# Tuning a nanobody's side chains against a Pediococcus monooxygenase

The target is a monooxygenase from Pediococcus, or possibly one domain of it: MTRNLISSFGSKSILESIKKKNSDRKMIILSNTSENDSFQLVDFSDRENIFQSPNRYQVLFESGFSITGNLFRFDFFELSDDSLKAFDQKIQNWANSNADSYDLQNSFLLNPLDGKPSNRALLTIWNQESNRSTFEVRDLQNIIAPYTNQNYFRTIYQVVN

The starting binder is a nanobody of 117 residues: EVQLVESGGGLVQPGRSLTLSCAASGFTVSTATMGWYRQAPGKQRELVAAILKRKTEYADSVKGRFTISRDNAKNSIYLQMNSLRPEDTALYYCAARLTELLGRDYWGQGTQVTVSS

Structure prediction before any mutation:
């Protein structure tokens, strides 16, 4: 059975309405830190899709279990078939080595289903209010650097209260 | 072969305590995300408590009343349930997620907890 993560972009008011109507689901509204009025509602429930225009992800790996962090980072990669296995293993090793971190709450290695099977997304959840050690972030940046040459982008979100 | 065997369920009065146990075989509990889930009739299965290494998480409805713990020597996890309420009545499942790519979730058969006068 494949675990899924599903999200939808939208206006703040529309996403708040969806979340209110689905209060039995584990859903978090995120605000893009670099782009005004850009919001995403992420459904962590591993249930059927409820969005009209979903972003669908297969969860390849999850390193923790909490979604209570304050800063959500998405890294998107378009990889060659030859680099997939090495990439997935490097991410898994990094995530497992940092699973006990105070600052890193969770990480998800994802395959976006609306693209090539060689596409990857990495969702990492961080405790923004701590004086965060930069070790885990620097280590991640070093690990992903070889894969950021083309068609890579990163988006950072804050949780909307 | 991965197996999870729950025990310790039963009928208890409101306000009392109960300890659930889950014995694991086929893997080492200290290397997995372990959890307790529950399902009441007509409701979705919900997470009650989870443990991975030193980190724990609890459902809001049980915080301060329930405690998950792990005994690596016995390869087991436990759920201490204090101040039990009728709404805690459910079938309680032990679950494991191994930390591997496309790792499956493993489930026990469940142990019934009934909180009633």
């Amino acid at each position: 059975m494949t675990r899924n993560l599903i999200s939808s972009f939208g206006s703040k008011s529309i996403l708040e309405s969806i979340k209110k109507k689905n209060s039995d689901r584990k859903m978090i509204i995120l605000s893009n830190t670099s782009e005004n009025d850009s919001f995403q509602l992420v459904d962590f429930s591993d249930r059927e899709n409820i969005f009209q225009s979903p972003n669908r992800y297969q969860v390849l790996f999850e390193s923790g279990f909490s979604i209570t962090g304050n800063l959500f980072r998405f890294d998107f990669f378009e990889l060659s078939d030859d680099s997939l296995k090495a990439f997935d293993q490097k991410i898994q090793n990094w995530a497992n080595s940092n699973a006990d971190s105070y600052d890193l709450q969770n990480s998800f290695l994802l395959n976006p289903l609306d693209g090539k099977p060689s596409n990857r997304a990495l969702l990492t959840i961080w405790n923004q209010e701590s004086n965060r050690s930069t070790f885990e972030v620097r280590d991640l940046q070093n690990i992903i650097a070889p894969y950021t040459n083309q068609n890579y982008f990163r988006t950072i979100y804050q949780v909307v209260n | 072969e991965v197996q999870l065997v729950e025990s310790g369920g039963g009928l208890v009065q409101p306000g009392r305590s109960l300890t659930l146990s889950c014995a694991a075989s086929g893997f080492t509990v200290s290397t997995a995300t372990m959890g307790w889930y529950r399902q009441a009739p007509g409701k979705q299965r919900e997470l009650v408590a989870a443990i991975l290494k030193r980190k724990t998480e609890y459902a809001d409805s049980v915080k301060g009343r329930f405690t998950i713990s792990r005994d690596n020597a016995k390869n087991s996890i436990y759920l201490q349930m204090n101040s039990l309420r009728p709404e805690d009545t459910a079938l309680y499942y032990c679950a494991a997620r191994l930390t591997e790519l496309l790792g499956r979730d493993y489930w026990g058969q469940g142990t019934q907890v009934t909180v009633s006068s």

The site includes a target strand and loop running from Val59 to Ser66, a helix bearing Asp88, Gln92 and Asn96, and a loop around Asp100. The nanobody's first two binding loops, CDR1 and CDR2, gather around target Phe65, with CDR2 also reaching the Asp100 loop. CDR3 meets the strand and the helix.

Residues are numbered sequentially along each chain, not by an antibody scheme. All structures and outcomes here are computed predictions, and none comes from an experiment. Each design is built on the running best and compared with it.

## CDR3 beside the target strand

The first design changes Thr56 to Ile in CDR2 and Leu102 to Met in CDR3, and is expected to make little difference. Position 56 only grazes target Phe65 either way. Met102, like the leucine, rests on target Leu60 and shares a backbone hydrogen bond with it, while binder Arg97 loses its hydrogen bond to target Gly64. The starting nanobody remains the running best.

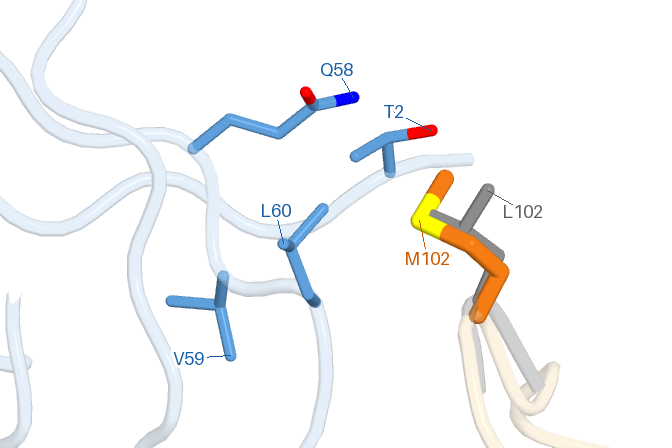
Leu102 to Met beside target Gln58, Val59 and Leu60, with the old side chain gray, the new one orange and target residues blue. These views use one predicted model apiece and draw its polar contacts as dashes; the text follows the consensus of the predictions, so the two can differ.

Changing Glu100 to Arg in CDR3 is expected to hurt badly, and is dropped. The glutamate merely brushes target Leu60, Phe61 and Gln92, and the variant cannot be placed reliably on the target. Reversing the charge may be the problem, but such light contacts do not explain the loss.

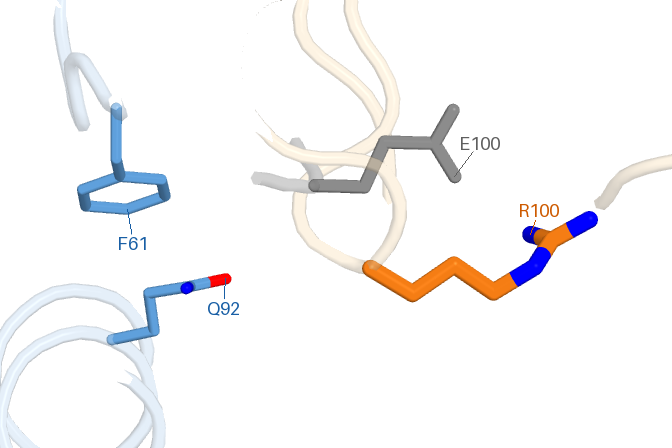
Glu100 to Arg, with target Phe61 and Gln92.

## Around the target's Phe65 loop

Leu52 to Phe, in CDR2, is expected neither to help nor to hurt. The leucine lies against target Phe65, and the larger ring also reaches Ser63, Gly64 and Ala99. Other contacts shift, with binder Glu57 leaving target Ser66 and binder Arg97 losing its bond to Gly64. Gains and losses may cancel, and Leu52 stays.

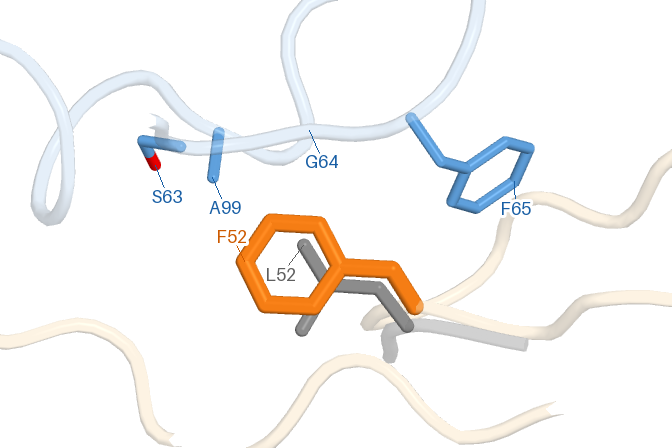
Leu52 to Phe among target Ser63, Gly64, Phe65 and Ala99.

The next design changes Arg97 to Gln in CDR3, which is expected to hurt severely. Although close to the like-charged target Arg3, the arginine forms a salt bridge with target Glu62 and a hydrogen bond to the Gly64 backbone. Glutamine is shorter and uncharged, so losing these anchors probably explains why no dependable complex emerges. Arg97 is retained.

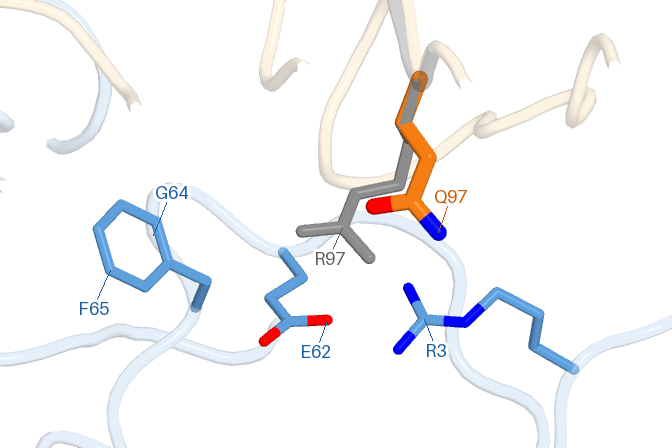
Arg97 to Gln, laid onto the earlier pose beside target Arg3, Glu62, Gly64 and Phe65.

Together, Ala50 to Asp in CDR2 and Leu101 to Arg in CDR3 are expected to hurt greatly. Ala50 sits against target Phe65, and Leu101 against target Leu60 and Asp88, whereas the variant's placement is uncertain. Each change brings charge to a largely nonpolar contact, where shedding water is costly. Either could be responsible, and neither is kept.

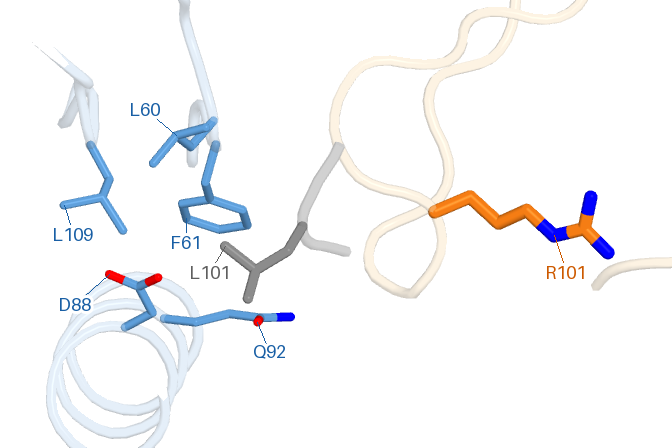
Leu101 to Arg, laid onto the earlier pose near target Leu60, Phe61, Asp88 and Gln92.

## CDR3 between strand and helix

Thr99 to Pro and Leu102 to Asn, both in CDR3, are expected to help. Position 99 keeps its backbone hydrogen bond to target Gln92, and position 102 keeps its own to target Leu60, but their respective packing against Asn96 and Leu60 disappears. Proline may stiffen the loop, or asparagine may better suit a partly exposed spot, though the pair cannot be separated. Both enter the running best.

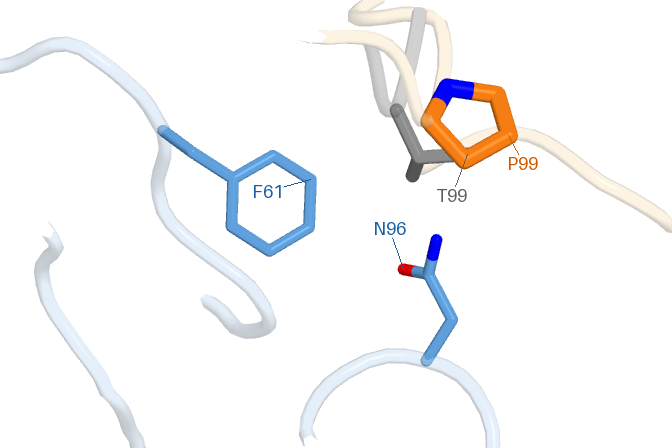
Thr99 to Pro, with target Phe61 and Asn96.

When Glu100 to Met is combined with Leu101 to Tyr, the design is expected to hurt substantially. In the running best, Glu100 skims the target and Leu101 leans on target Asp88. The variant yields no trustworthy arrangement. Tyrosine may be too bulky here, but methionine could share the blame, and both are discarded.

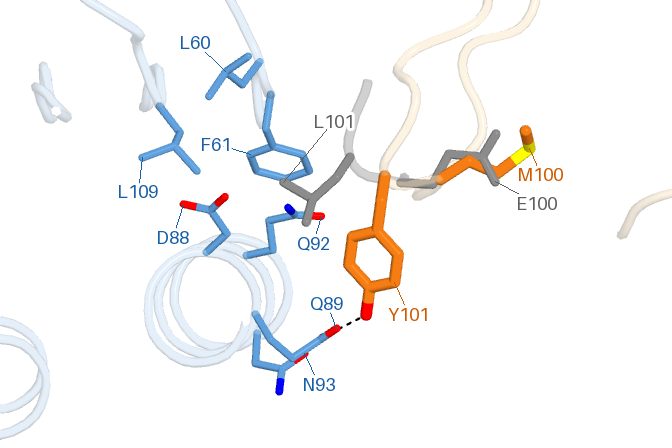
Leu101 to Tyr and Glu100 to Met, near target Leu60, Phe61, Asp88 and Gln92.

## Along the target from Leu60 to Ser66

In CDR2, changing Leu52 to Glu and Glu57 to Ala is expected to hurt. Both positions still touch target Phe65. Glu52 gains hydrogen bonds to target Ser63 and the Gly64 backbone, while Ala57 gives up the one to target Ser66. The new bonds may not repay that loss or the cost of partly burying a charge at 52, and the running best stands.

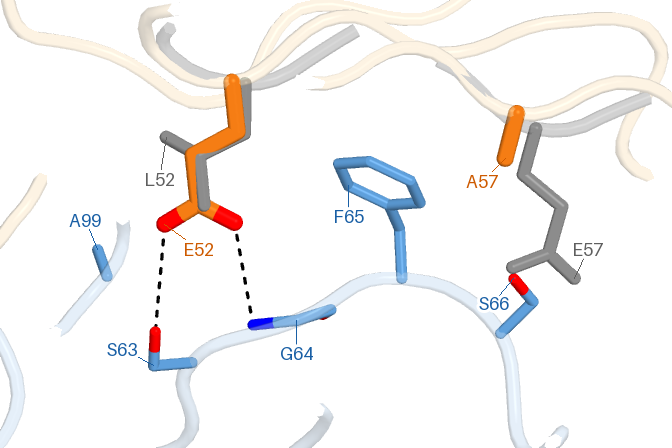
Leu52 to Glu and Glu57 to Ala, with target Ser63, Gly64, Phe65 and Ser66.

Little effect is expected from Asn102 to Tyr in CDR3. Tyrosine preserves the backbone bond with target Leu60, adds packing against it and hydrogen bonds to target Asp88. That these extras bring no clear benefit suggests that the backbone matters more here than the side chain. Asn102 stays.

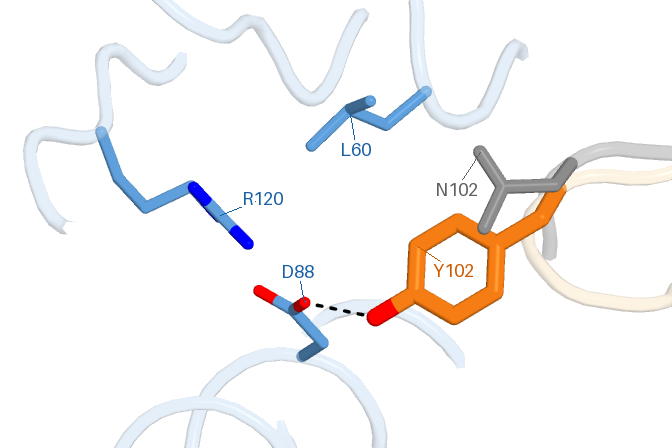
Asn102 to Tyr beside target Leu60, Asp88 and Arg120.

A design with Ala50 to Tyr in CDR2 and Pro99 to Glu in CDR3 is expected to hurt badly, and is set aside. Beforehand, Ala50 touches target Phe65 and the Pro99 backbone bonds to target Gln92. Afterward, the complex is too uncertain to interpret. A large ring may crowd Phe65, glutamate may unsettle CDR3, or both may happen.

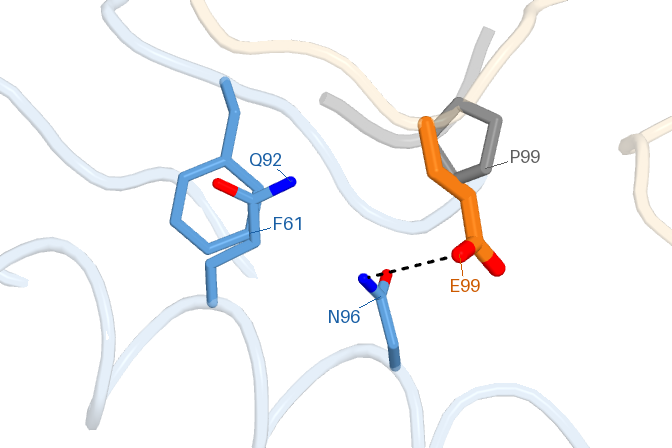
Pro99 to Glu, with target Phe61, Gln92 and Asn96.

## The target helix and the Asp100 loop

Changing Lys53 to Tyr in CDR2 and Gly103 to Ser in CDR3 is expected to help, and both are carried forward. The lysine hydrogen bonds to the backbone of target Asn96 and lies against Asp100, whereas tyrosine covers target Ala99 and Asp100 without that bond. Position 103 makes no lasting contact in either form, and binder Pro99 loses its bond to target Gln92. The ring may fit this loop better, although serine could contribute by restraining CDR3.

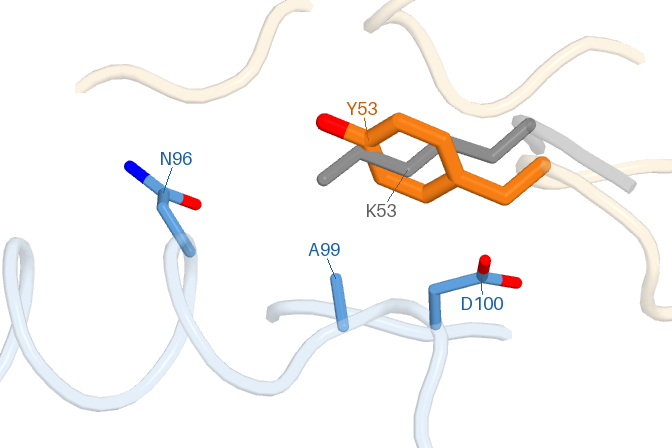
Lys53 to Tyr beside target Asn96, Ala99 and Asp100.

Ile51 to Val in CDR2, paired with Leu101 to Asp in CDR3, is expected to hurt. Position 51 hardly meets target Phe65 before or after. Leu101 nestles against target Phe61, Asp88 and Gln92, with a backbone bond to the last, but aspartate only grazes Gln92. Despite some new packing elsewhere, binder Arg54 and Asn102 lose their backbone bonds to target Asp100 and Leu60, respectively. A short acid near target Asp88 is the likelier cause, though it is not tested alone. Neither change is kept.

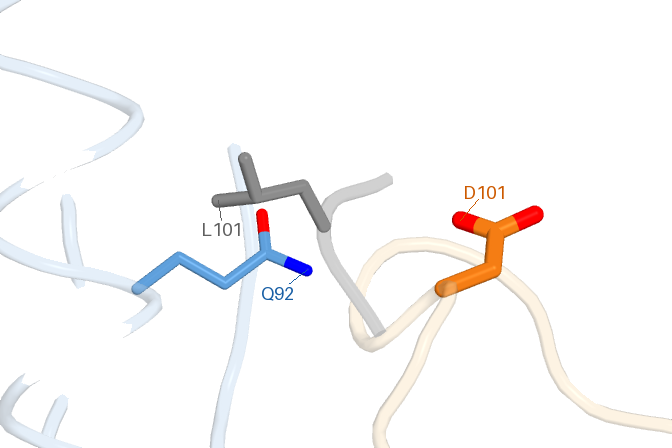
Leu101 to Asp near target Gln92, with the old binder laid onto the new pose.

On its own, Glu100 to Tyr in CDR3 is expected to be neutral. Both side chains just brush target Phe61 and Gln92, while binder Lys55 gains contact with target Phe65 and Ser101. The negative charge at binder position 100 therefore seems dispensable, but the running best is unchanged.

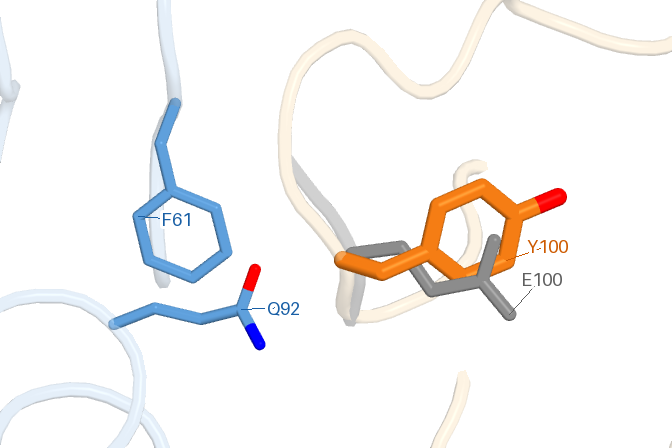
Glu100 to Tyr, with target Phe61 and Gln92.

## CDR1 at the Phe65 loop

A change of Thr33 to Val in CDR1 is expected to help. Threonine contacts target Phe65, and valine contacts both Gly64 and Phe65. Binder Lys55 also settles against Phe65, and Pro99 regains its bond to target Gln92. Valine has nearly threonine's shape, with a methyl group in place of the hydroxyl, which probably suits the aromatic neighbor better. Val33 joins the running best.

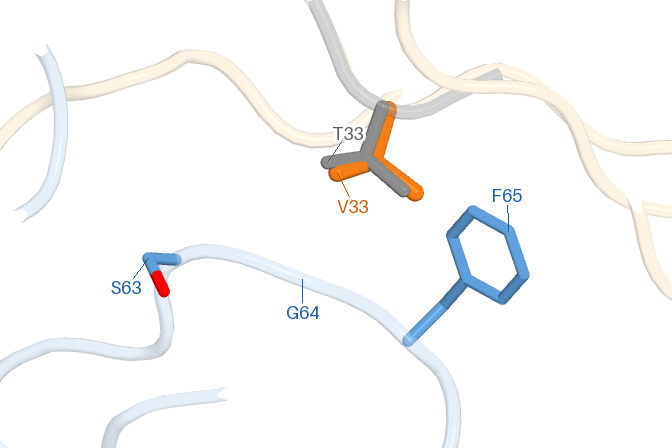
Thr33 to Val beside target Ser63, Gly64 and Phe65.

## CDR3 and CDR2 along the helix

Combining Glu100 to Ile with Asn102 to Tyr in CDR3 is expected to leave things much as they are. Position 100 still only skims target Phe61 and Gln92. Tyr102 keeps the backbone bond to target Leu60 and adds side-chain contact with it, while binder Pro99 loses its bond to Gln92. Both positions appear to have some latitude, and neither change is adopted.

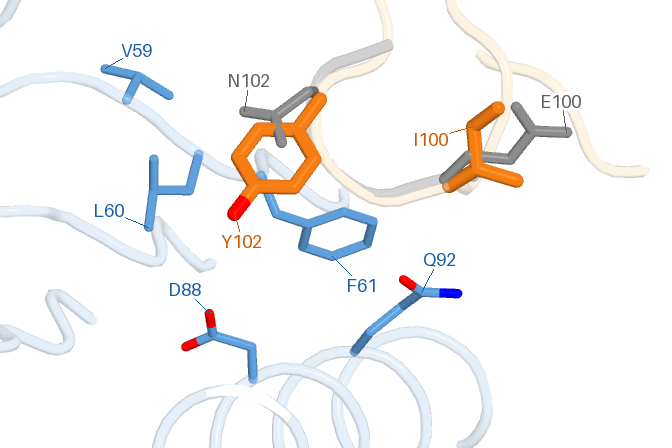
Asn102 to Tyr and Glu100 to Ile, near target Leu60, Phe61, Asp88 and Gln92.

Tyr53 to Arg, in CDR2, is expected to hurt, so the tyrosine stays. Arginine keeps the contacts with target Ala99 and Asp100 and adds a hydrogen bond to the Asn96 backbone, while binder Arg54 gains packing against Asp100. These contacts do not account for the decline. A rigid ring may simply suit this spot better than a flexible, positively charged chain.

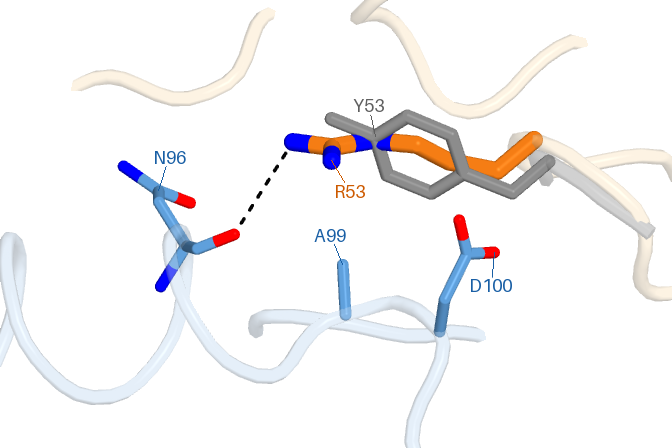
Tyr53 to Arg, with target Asn96, Ala99 and Asp100.

## The whole interface

The best design overall carries Thr33 to Val, Lys53 to Tyr, Thr99 to Pro, Leu102 to Asn and Gly103 to Ser. Together they are expected to help greatly relative to the start, and the interface is predicted with confidence.

Its sequence is: EVQLVESGGGLVQPGRSLTLSCAASGFTVSTAVMGWYRQAPGKQRELVAAILYRKTEYADSVKGRFTISRDNAKNSIYLQMNSLRPEDTALYYCAARLPELNSRDYWGQGTQVTVSS

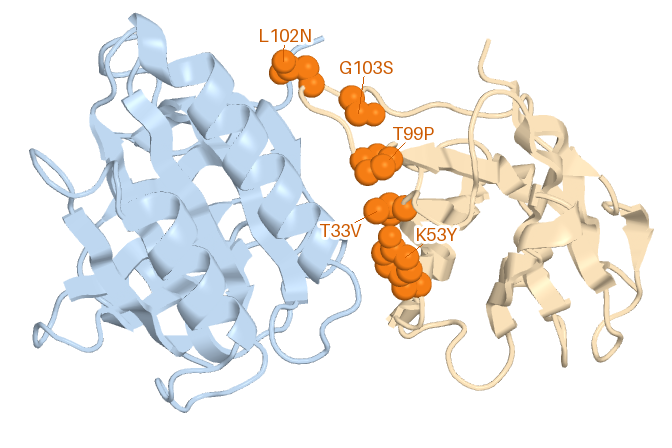
The final complex, with the target pale blue, the binder pale orange and side chains that differ from the start as orange spheres.

Around target Phe65, the predictions favor nonpolar binder side chains: valine at 33, alanine at 50, and leucine or phenylalanine at 52. Polar contacts border this patch, with binder Glu57 bonding to target Ser66 and binder Arg97 pairing with target Glu62, a role glutamine does not fill. At the target's Asp100 loop they favor tyrosine over arginine at binder position 53, alongside the hydrogen bonds of the untested Arg54 and Lys55.

In CDR3, they favor leucine at 101 between the target's strand and helix, flanked by backbone hydrogen bonds from Pro99 and Asn102. That pair's benefit is seen only jointly, and position 102 accepts several side chains.

The predictions argue against arginine at binder position 100. Less certainly, because the changes come in pairs, they also discourage charge or bulk at 50 and 101, glutamate at 52 or 99, and alanine at 57. Extra contacts alone are a poor guide to predicted binding at this site.